# Substitutions in a nanobody against a Streptomyces DciA family protein

Target, a DciA family protein from Streptomyces: MTERRMVAPAADGSVLAQFNNILAAAAPELAGHVRAVQFDADIGRLDVTPDAPAYGTQLRWRAPELIEAANERVQGANVRAVHIQGPGPPRRPPTRPCIR

Starting nanobody, numbered sequentially along the chain: DVQLVESGGGLVHPGGSLRLSCAASGRTFGFYVEGWFRQAPGKDREFVAAISWSGGRAYYADSVQGRFTISRDNDKNSVYLQMNSLKPEDTAVYYCAAQSSDGFTLLAEEYPYWGRGTQVTVSS

Predicted complex (target, then binder):
């Protein structure tokens, strides 16, 4: 028996490199509006960020599909979590009150 | 401050069924992702099932797929685990866990809120 399991030491790079394909498979309406921040292959955590709060809400609904799609498309990825780093409200400078 | 209280555990024969309940109280938001984990003696805590904040998507460990069903009732701040076709290997303390809706996770260490657990024993 010479088949060793494929060691996936680059799974973090493969998940990140394939992220746009993964996103398109899981939630095509979000394509171009979500980016991968990092993937920790040791624990299987994929960090993503939407570019606006509305896409964050949709992404939360699709997070389980992202896990499924990533594991289908990247052998050995073992994605176990999707962390959504939601954009805060757009960073606005504090507006000084006219009377303050 | 979310507080989680599990109930419904007990002793059951192989092939039997139990329904676990998890009541949440405190500052509960409608975006909580909730999951069930279990820990058998001498083993690490393992993921059982989780359900999205909307209740429309559930995820199961392979070992329970097809036998367990997770559901939620957001009006009652409760999550349920229907366990059918129970096997002796399902014997464990079952924990309800919750997180804010910052994603979806199967990793126990990413759930900040935990109940005390309820014992499930499957034995002849």
């Amino acid at each position: 028996m010479t088949e060793r399991r494929m060691v996936a030491p680059a799974a973090d790079g493969s998940v990140l490199a394939q992220f746009n394909n993964i996103l398109a498979a899981a939630a095509p309406e979000l394509a171009g509006h979500v980016r991968a921040v990092q993937f920790d292959a040791d624990i299987g955590r994929l960090d993503v960020t939407p570019d606006a709060p509305a896409y964050g809400t949709q992404l939360r609904w699709r997070a389980p599909e992202l896990i499924e799609a990533a594991n289908e498309r990247v052998q050995g990825a073992n994605v176990r979590a999707v962390h959504i780093q939601g954009p805060g409200p757009p960073r606005r400078p504090p507006t000084r009150p006219c009377i303050r | 401050d979310v507080q989680l209280v599990e109930s419904g555990g007990g002793l059951v024969h192989p092939g039997g069924s139990l329904r676990l309940s998890c009541a949440a109280s405190g500052r509960t938001f409608g975006f909580y992702v909730e999951g069930w984990f279990r820990q058998a003696p001498g083993k690490d805590r393992e993921f059982v099932a989780a359900i999205s904040w909307s209740g429309g998507r559930a995820y199961y460990a392979d070992s329970v797929q097809g036998r367990f069903t997770i559901s939620r009732d957001n009006d009652k701040n409760s999550v349920y685990l229907q366990m059918n076709s129970l096997k002796p290997e399902d014997t464990a303390v079952y924990y309800c866990a919750a997180q804010s809706s910052d994603g979806f996770t199967l990793l126990a260490e990413e759930y900040p809120y935990w109940g005390r657990g309820t014992q499930v024993t499957v034995s002849s």

All structures and binding outcomes here are computer predictions, not measurements.

## 1. What does L107Q do in CDR3?

It is predicted to diminish binding sharply. The nanobody's Leu107 rests against the target's Ile43, Arg80 and Ala81, whereas the mutant has no reliable modelled placement. A polar amide probably suits this patch less well than leucine's hydrocarbon.

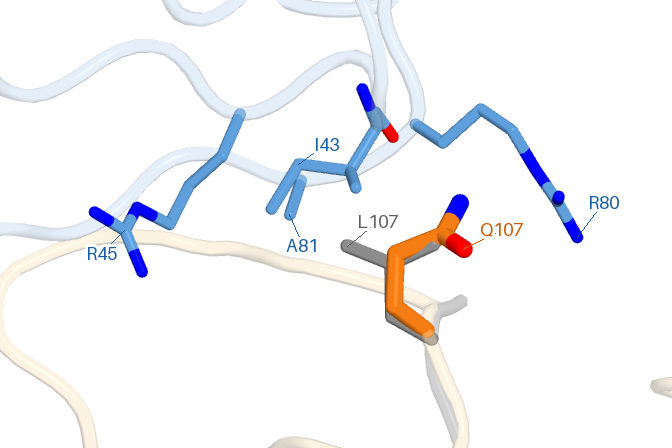
L107Q overlaid on the earlier pose near target Ile43, Arg45, Arg80 and Ala81, with the old side chain gray, the new one orange and target residues blue. In every panel, a dashed line is a polar contact in that particular model; the text goes by what most predictions agree on, which may be fewer bonds.

## 2. How does S100G fare in the same loop?

This mutant ranks higher and becomes the working design. Neither serine nor glycine here keeps steady contact with the target, but the pose shifts and the nanobody's Ser101 loses its backbone hydrogen bond to target Arg60. Glycine may let CDR3 settle more comfortably.

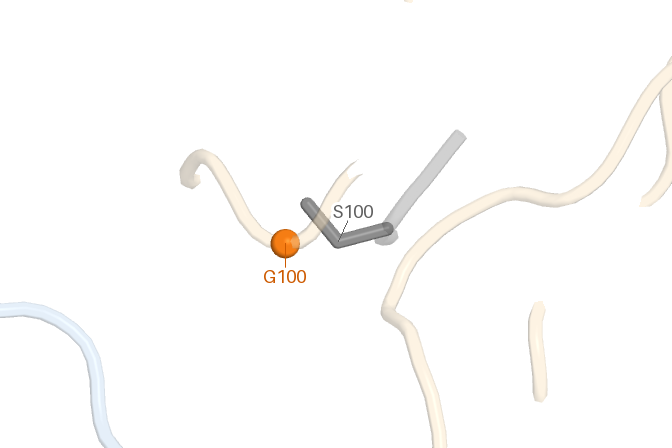
S100G, with no target residue close enough to draw.

## 3. What happens with S101P next door?

The mutant is expected to be a much weaker binder. Ser101 has no lasting contact, while proline, in a shifted pose, lies against target Arg60 and Arg91 and forms a backbone hydrogen bond to Arg60. The nanobody's Asp102 also gains a salt bridge with Arg91. These gains do not explain the drop; proline's rigid ring may strain the loop.

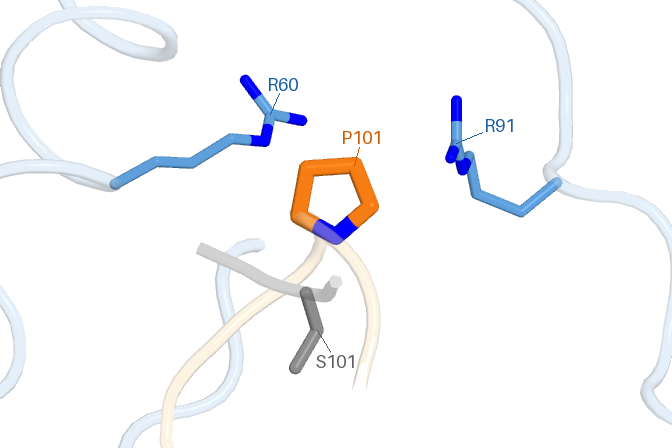
S101P near target Arg60 and Arg91, with the old binder overlaid on the new pose.

## 4. What is the effect of Y59K in CDR2?

It is expected to hurt considerably. Tyr59 sits against Ile67 and Glu68 on a target helix, but lysine only grazes Pro64 and Glu68 as the pose moves. A broad ring seems more useful here than a positive charge, despite the nearby glutamate.

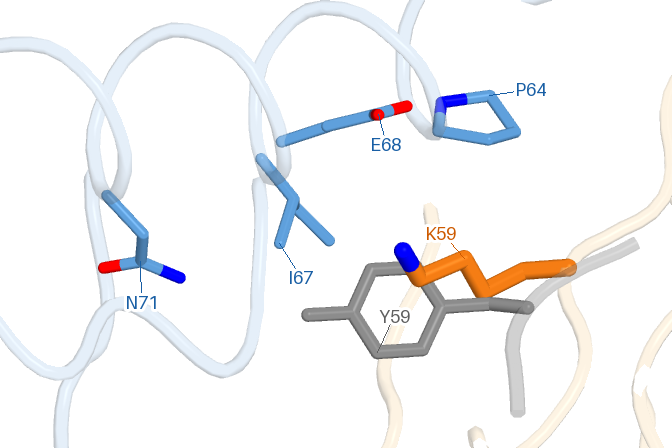
Y59K near target Pro64, Ile67, Glu68 and Asn71.

## 5. How does F31D in CDR1 compare?

It is predicted to boost binding and joins S100G in the working design. Phe31 merely brushes target Pro93, and aspartate has no steady partner. The pose shifts, and the nanobody's Ser54 gains a hydrogen bond to target Trp61, so the benefit may be indirect.

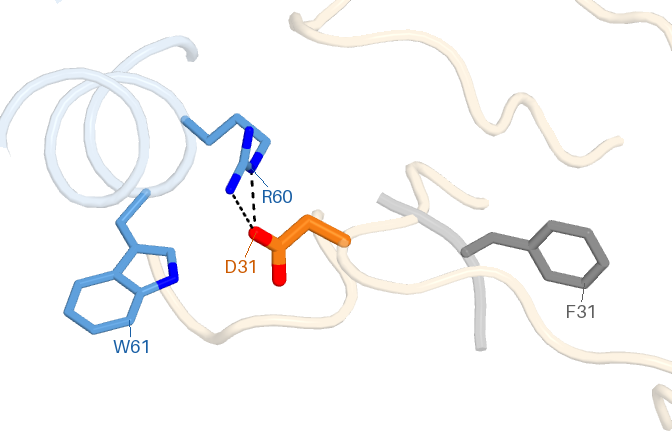
F31D near target Arg60 and Trp61, with the old binder overlaid on the new pose.

## 6. What does D102G do in CDR3?

The mutant ranks far lower. Glycine keeps aspartate's backbone hydrogen bond to target Ile84, though the link between the nanobody's Ser54 and target Trp61 disappears. The aspartate side chain may matter by steadying the loop or offering negative charge near target Arg60.

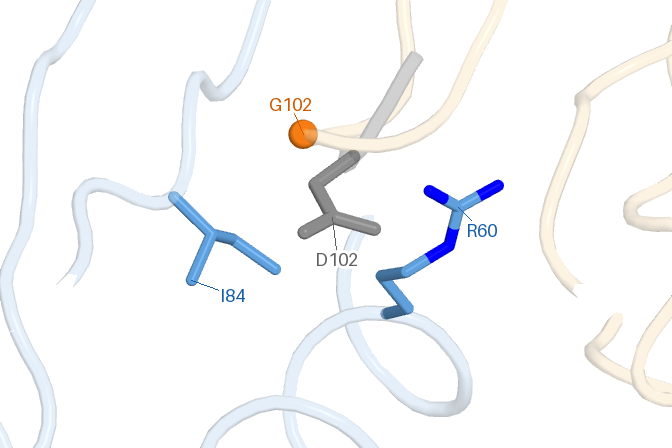
D102G near target Arg60 and Ile84.

## 7. How does S101P behave with Asp31 present?

It is again predicted to bind much more weakly. Where serine has no stable contact, proline meets target Arg60 through packing and a backbone hydrogen bond, while the nanobody's Ser54 loses its bond to Trp61. The repeated drop suggests that proline suits this loop position poorly.

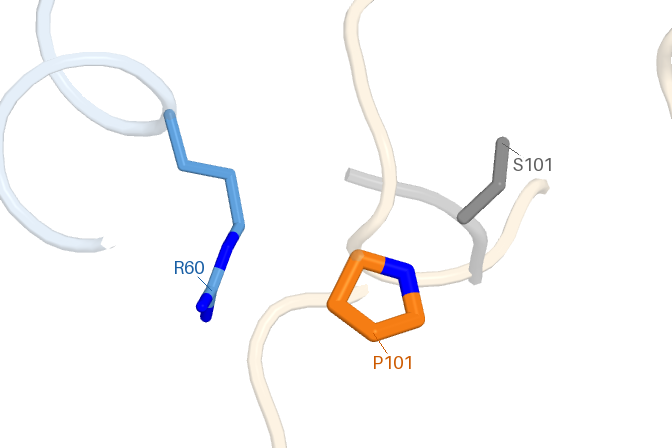
S101P near target Arg60, with the old binder overlaid on the new pose.

## 8. What follows from F104R in CDR3?

Predicted binding falls steeply. Phe104 lies against the target's Ala63 and Pro64, and its backbone hydrogen-bonds to that of Val82. With arginine, no dependable pose emerges, plausibly because a charged group is ill suited to this nonpolar surface.

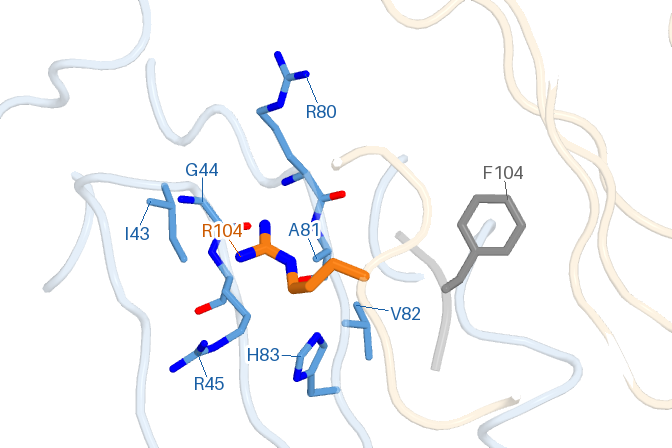
F104R overlaid on the earlier pose, with target Ile43, Arg45 and Arg80 through His83 among the residues drawn.

## 9. How does L107Q fare in the current working design?

Once more, a much weaker binder is expected. Leu107 now leans only on target Arg80, yet glutamine still leaves the pose uncertain. Even this smaller contact appears to favor a hydrophobic side chain.

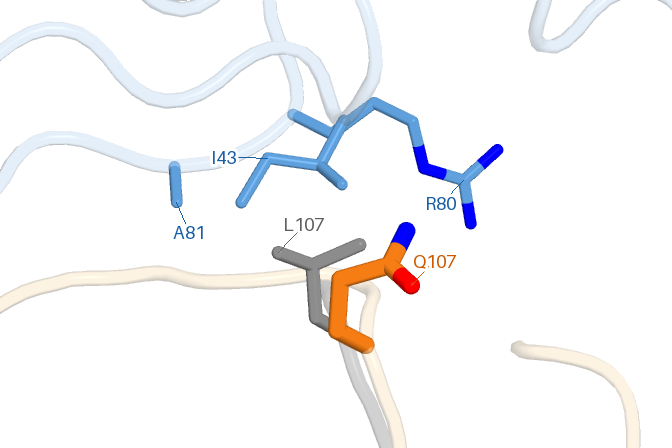
L107Q overlaid on the earlier pose near target Ile43, Arg80 and Ala81.

## 10. What does the added hydroxyl of F104Y do?

It is predicted to diminish binding greatly. Tyrosine retains phenylalanine's contacts with target Ala63, Pro64 and Val82 and also reaches Ile67, so lost contacts are not the explanation. As with arginine, the cost may come from putting a polar group in a nonpolar site.

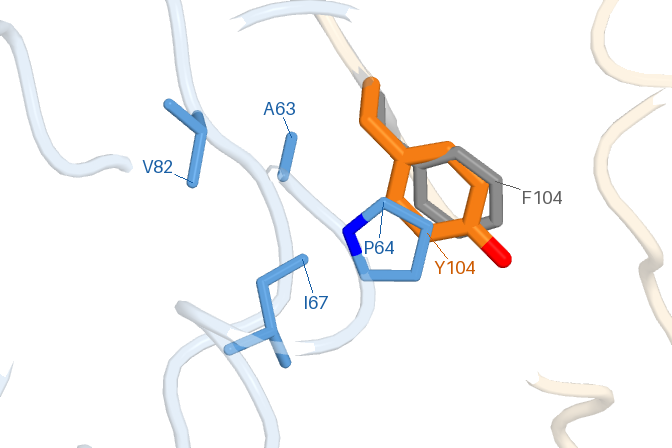
F104Y near target Ala63, Pro64, Ile67 and Val82.

## 11. What happens with G103F in CDR3?

This mutant ranks much lower. Gly103 skims target Val82 and Ile84, while phenylalanine presses on His83, and the nanobody's Tyr59 trades target Glu68 for Pro64. Both neighbors of Gly103 bond to the target's backbone, an arrangement that may need glycine's small size or flexibility.

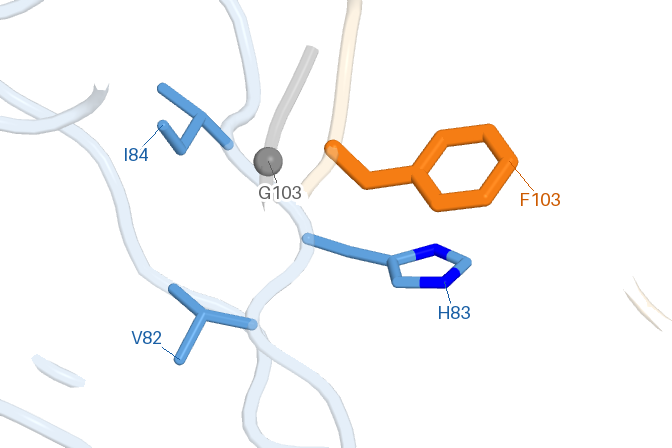
G103F near target Val82, His83 and Ile84.

## 12. How does T105D affect the same stretch?

It is expected to hurt badly. Thr105 nestles against Ala81 on a target strand, and the aspartate mutant cannot be placed with confidence. Threonine's branched shape favors an extended backbone, whereas aspartate probably fits that shape poorly and puts charge against a nonpolar neighbor.

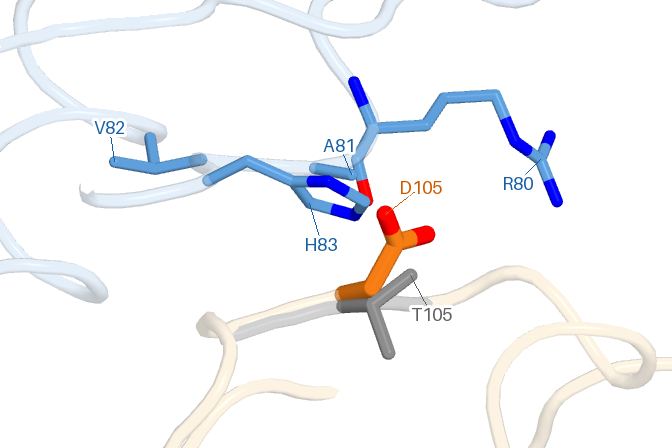
T105D overlaid on the earlier pose near target Arg80, Ala81, Val82 and His83.

## 13. What does R57S change in CDR2?

The mutant is predicted to bind more tightly, so the working design now carries S100G, F31D and R57S. Arg57 lies along target Glu65 and forms a salt bridge with Glu68; serine instead touches Pro64 and hydrogen-bonds to Glu65. A short polar residue may fit this helix better than a long, mobile one. The bond from the nanobody's Ser54 to target Trp61 vanishes, suggesting it is dispensable.

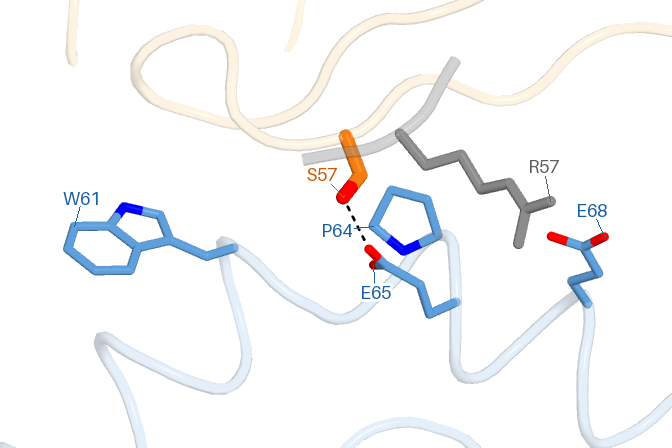
R57S near target Trp61, Pro64, Glu65 and Glu68.

## 14. How does nearby G55S compare?

It ranks lower. Unlike Gly55, which has no steady contact, serine rests on target Trp61. However, the pose shifts, separating the nanobody's Trp53 from Trp61 and its Ser52 from Pro64. Those losses seem to outweigh the gains, which include the nanobody's Leu107 reaching target Ala81.

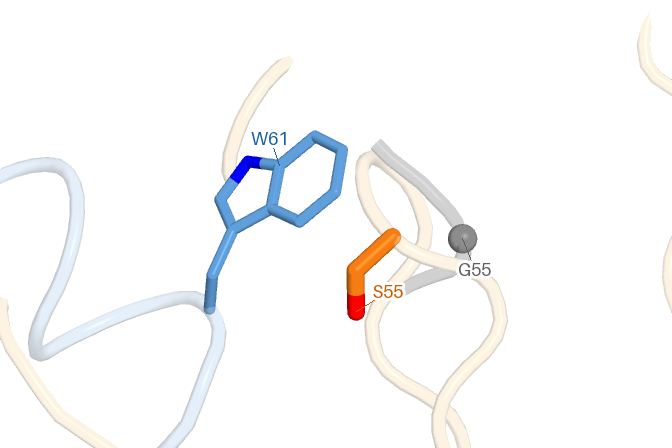
G55S near target Trp61.

## 15. What does D102G do with Ser57 present?

A weaker binder is expected, though the drop is milder than before. Asp102 now lies against target Arg60 and forms a salt bridge with it. Glycine gives up both while keeping the backbone bond to Ile84, and the nanobody's Tyr59 picks up target Pro64. This supports a role for negative charge here.

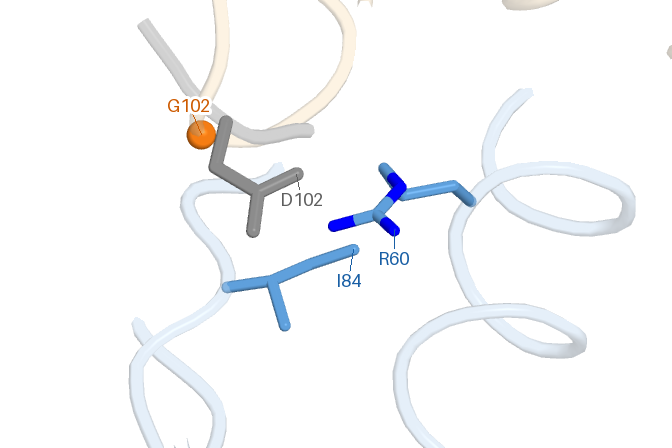
D102G near target Arg60 and Ile84.

## 16. What is the effect of A58T in CDR2?

Predicted binding is far weaker. Both residues only graze target Pro64, but the pose moves. The nanobody's Ser52, Trp53 and Phe104 lose target Pro64, Trp61 and Ile67 respectively, although Leu107 gains Ala81. The bulkier threonine may disturb how CDR2 sits.

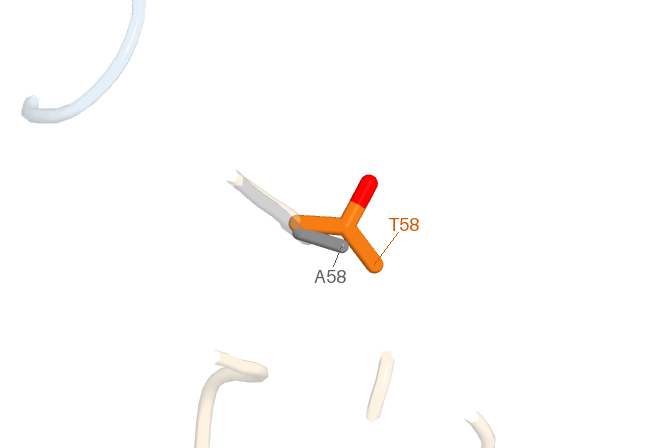
A58T with the old binder overlaid on the new pose and no target residue close enough to draw.

## 17. How does S101A fare in CDR3?

It is predicted to diminish binding substantially. Ser101 just brushes target His83, whereas alanine, like proline, packs against Arg60 and bonds to it through the backbone. Arg60 swaps its salt bridge from the nanobody's Asp102 to Asp31, and CDR2 loses the contacts of Ser52 with Pro64 and Trp53 with Trp61. Since alanine and proline both hurt, serine's hydroxyl may help shape the loop.

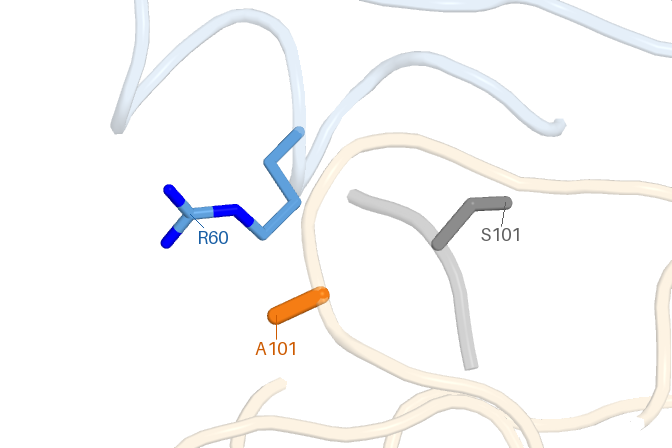
S101A near target Arg60, with the old binder overlaid on the new pose.

## What does this target want from a binder?

The best design carries F31D, R57S and S100G. It ranks far higher than the start and has a confidently modelled interface.

Final nanobody: DVQLVESGGGLVHPGGSLRLSCAASGRTFGDYVEGWFRQAPGKDREFVAAISWSGGSAYYADSVQGRFTISRDNDKNSVYLQMNSLKPEDTAVYYCAAQGSDGFTLLAEEYPYWGRGTQVTVSS

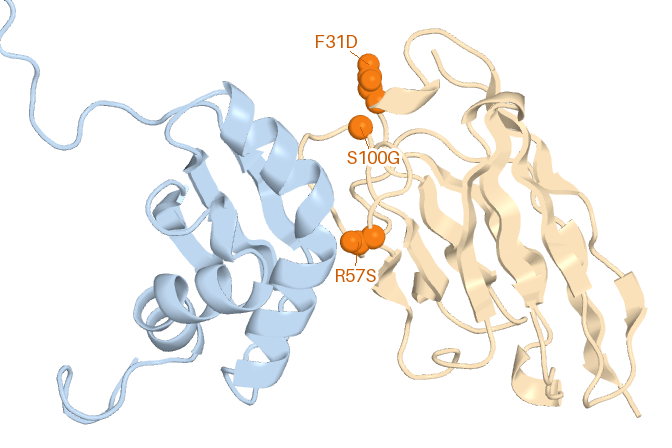
The final complex, with the target pale blue, the binder pale orange and the changed side chains as orange spheres.

The predictions favor a CDR3 whose Asp102, Phe104 and Leu106 form backbone hydrogen bonds with target Ile84, Val82 and Arg80. Along this stretch they prefer an acidic residue at 102 facing Arg60, glycine at 103, a nonpolar ring at 104 against Ala63, Pro64 and Ile67, threonine at 105 against Ala81, and leucine at 107 against Arg80. The nanobody's Glu110 also hydrogen-bonds to target His83, but its contribution is untested.

In CDR2, the predictions favor a small polar residue at 57 beside target Pro64 and Glu65, tyrosine at 59 against Ile67 and Glu68, and a pose that keeps Trp53 on Trp61 and Ser52 on Pro64. Binder positions with little direct contact matter too, with Asp31, Gly100 and Ser101 preferred.

They disfavor added polarity or charge at binder positions 104, 105 and 107, lysine at 59, extra bulk at 55, 58 and 103, proline or alanine at 101, and removal of the Asp102 side chain, even when the substitution creates new contacts.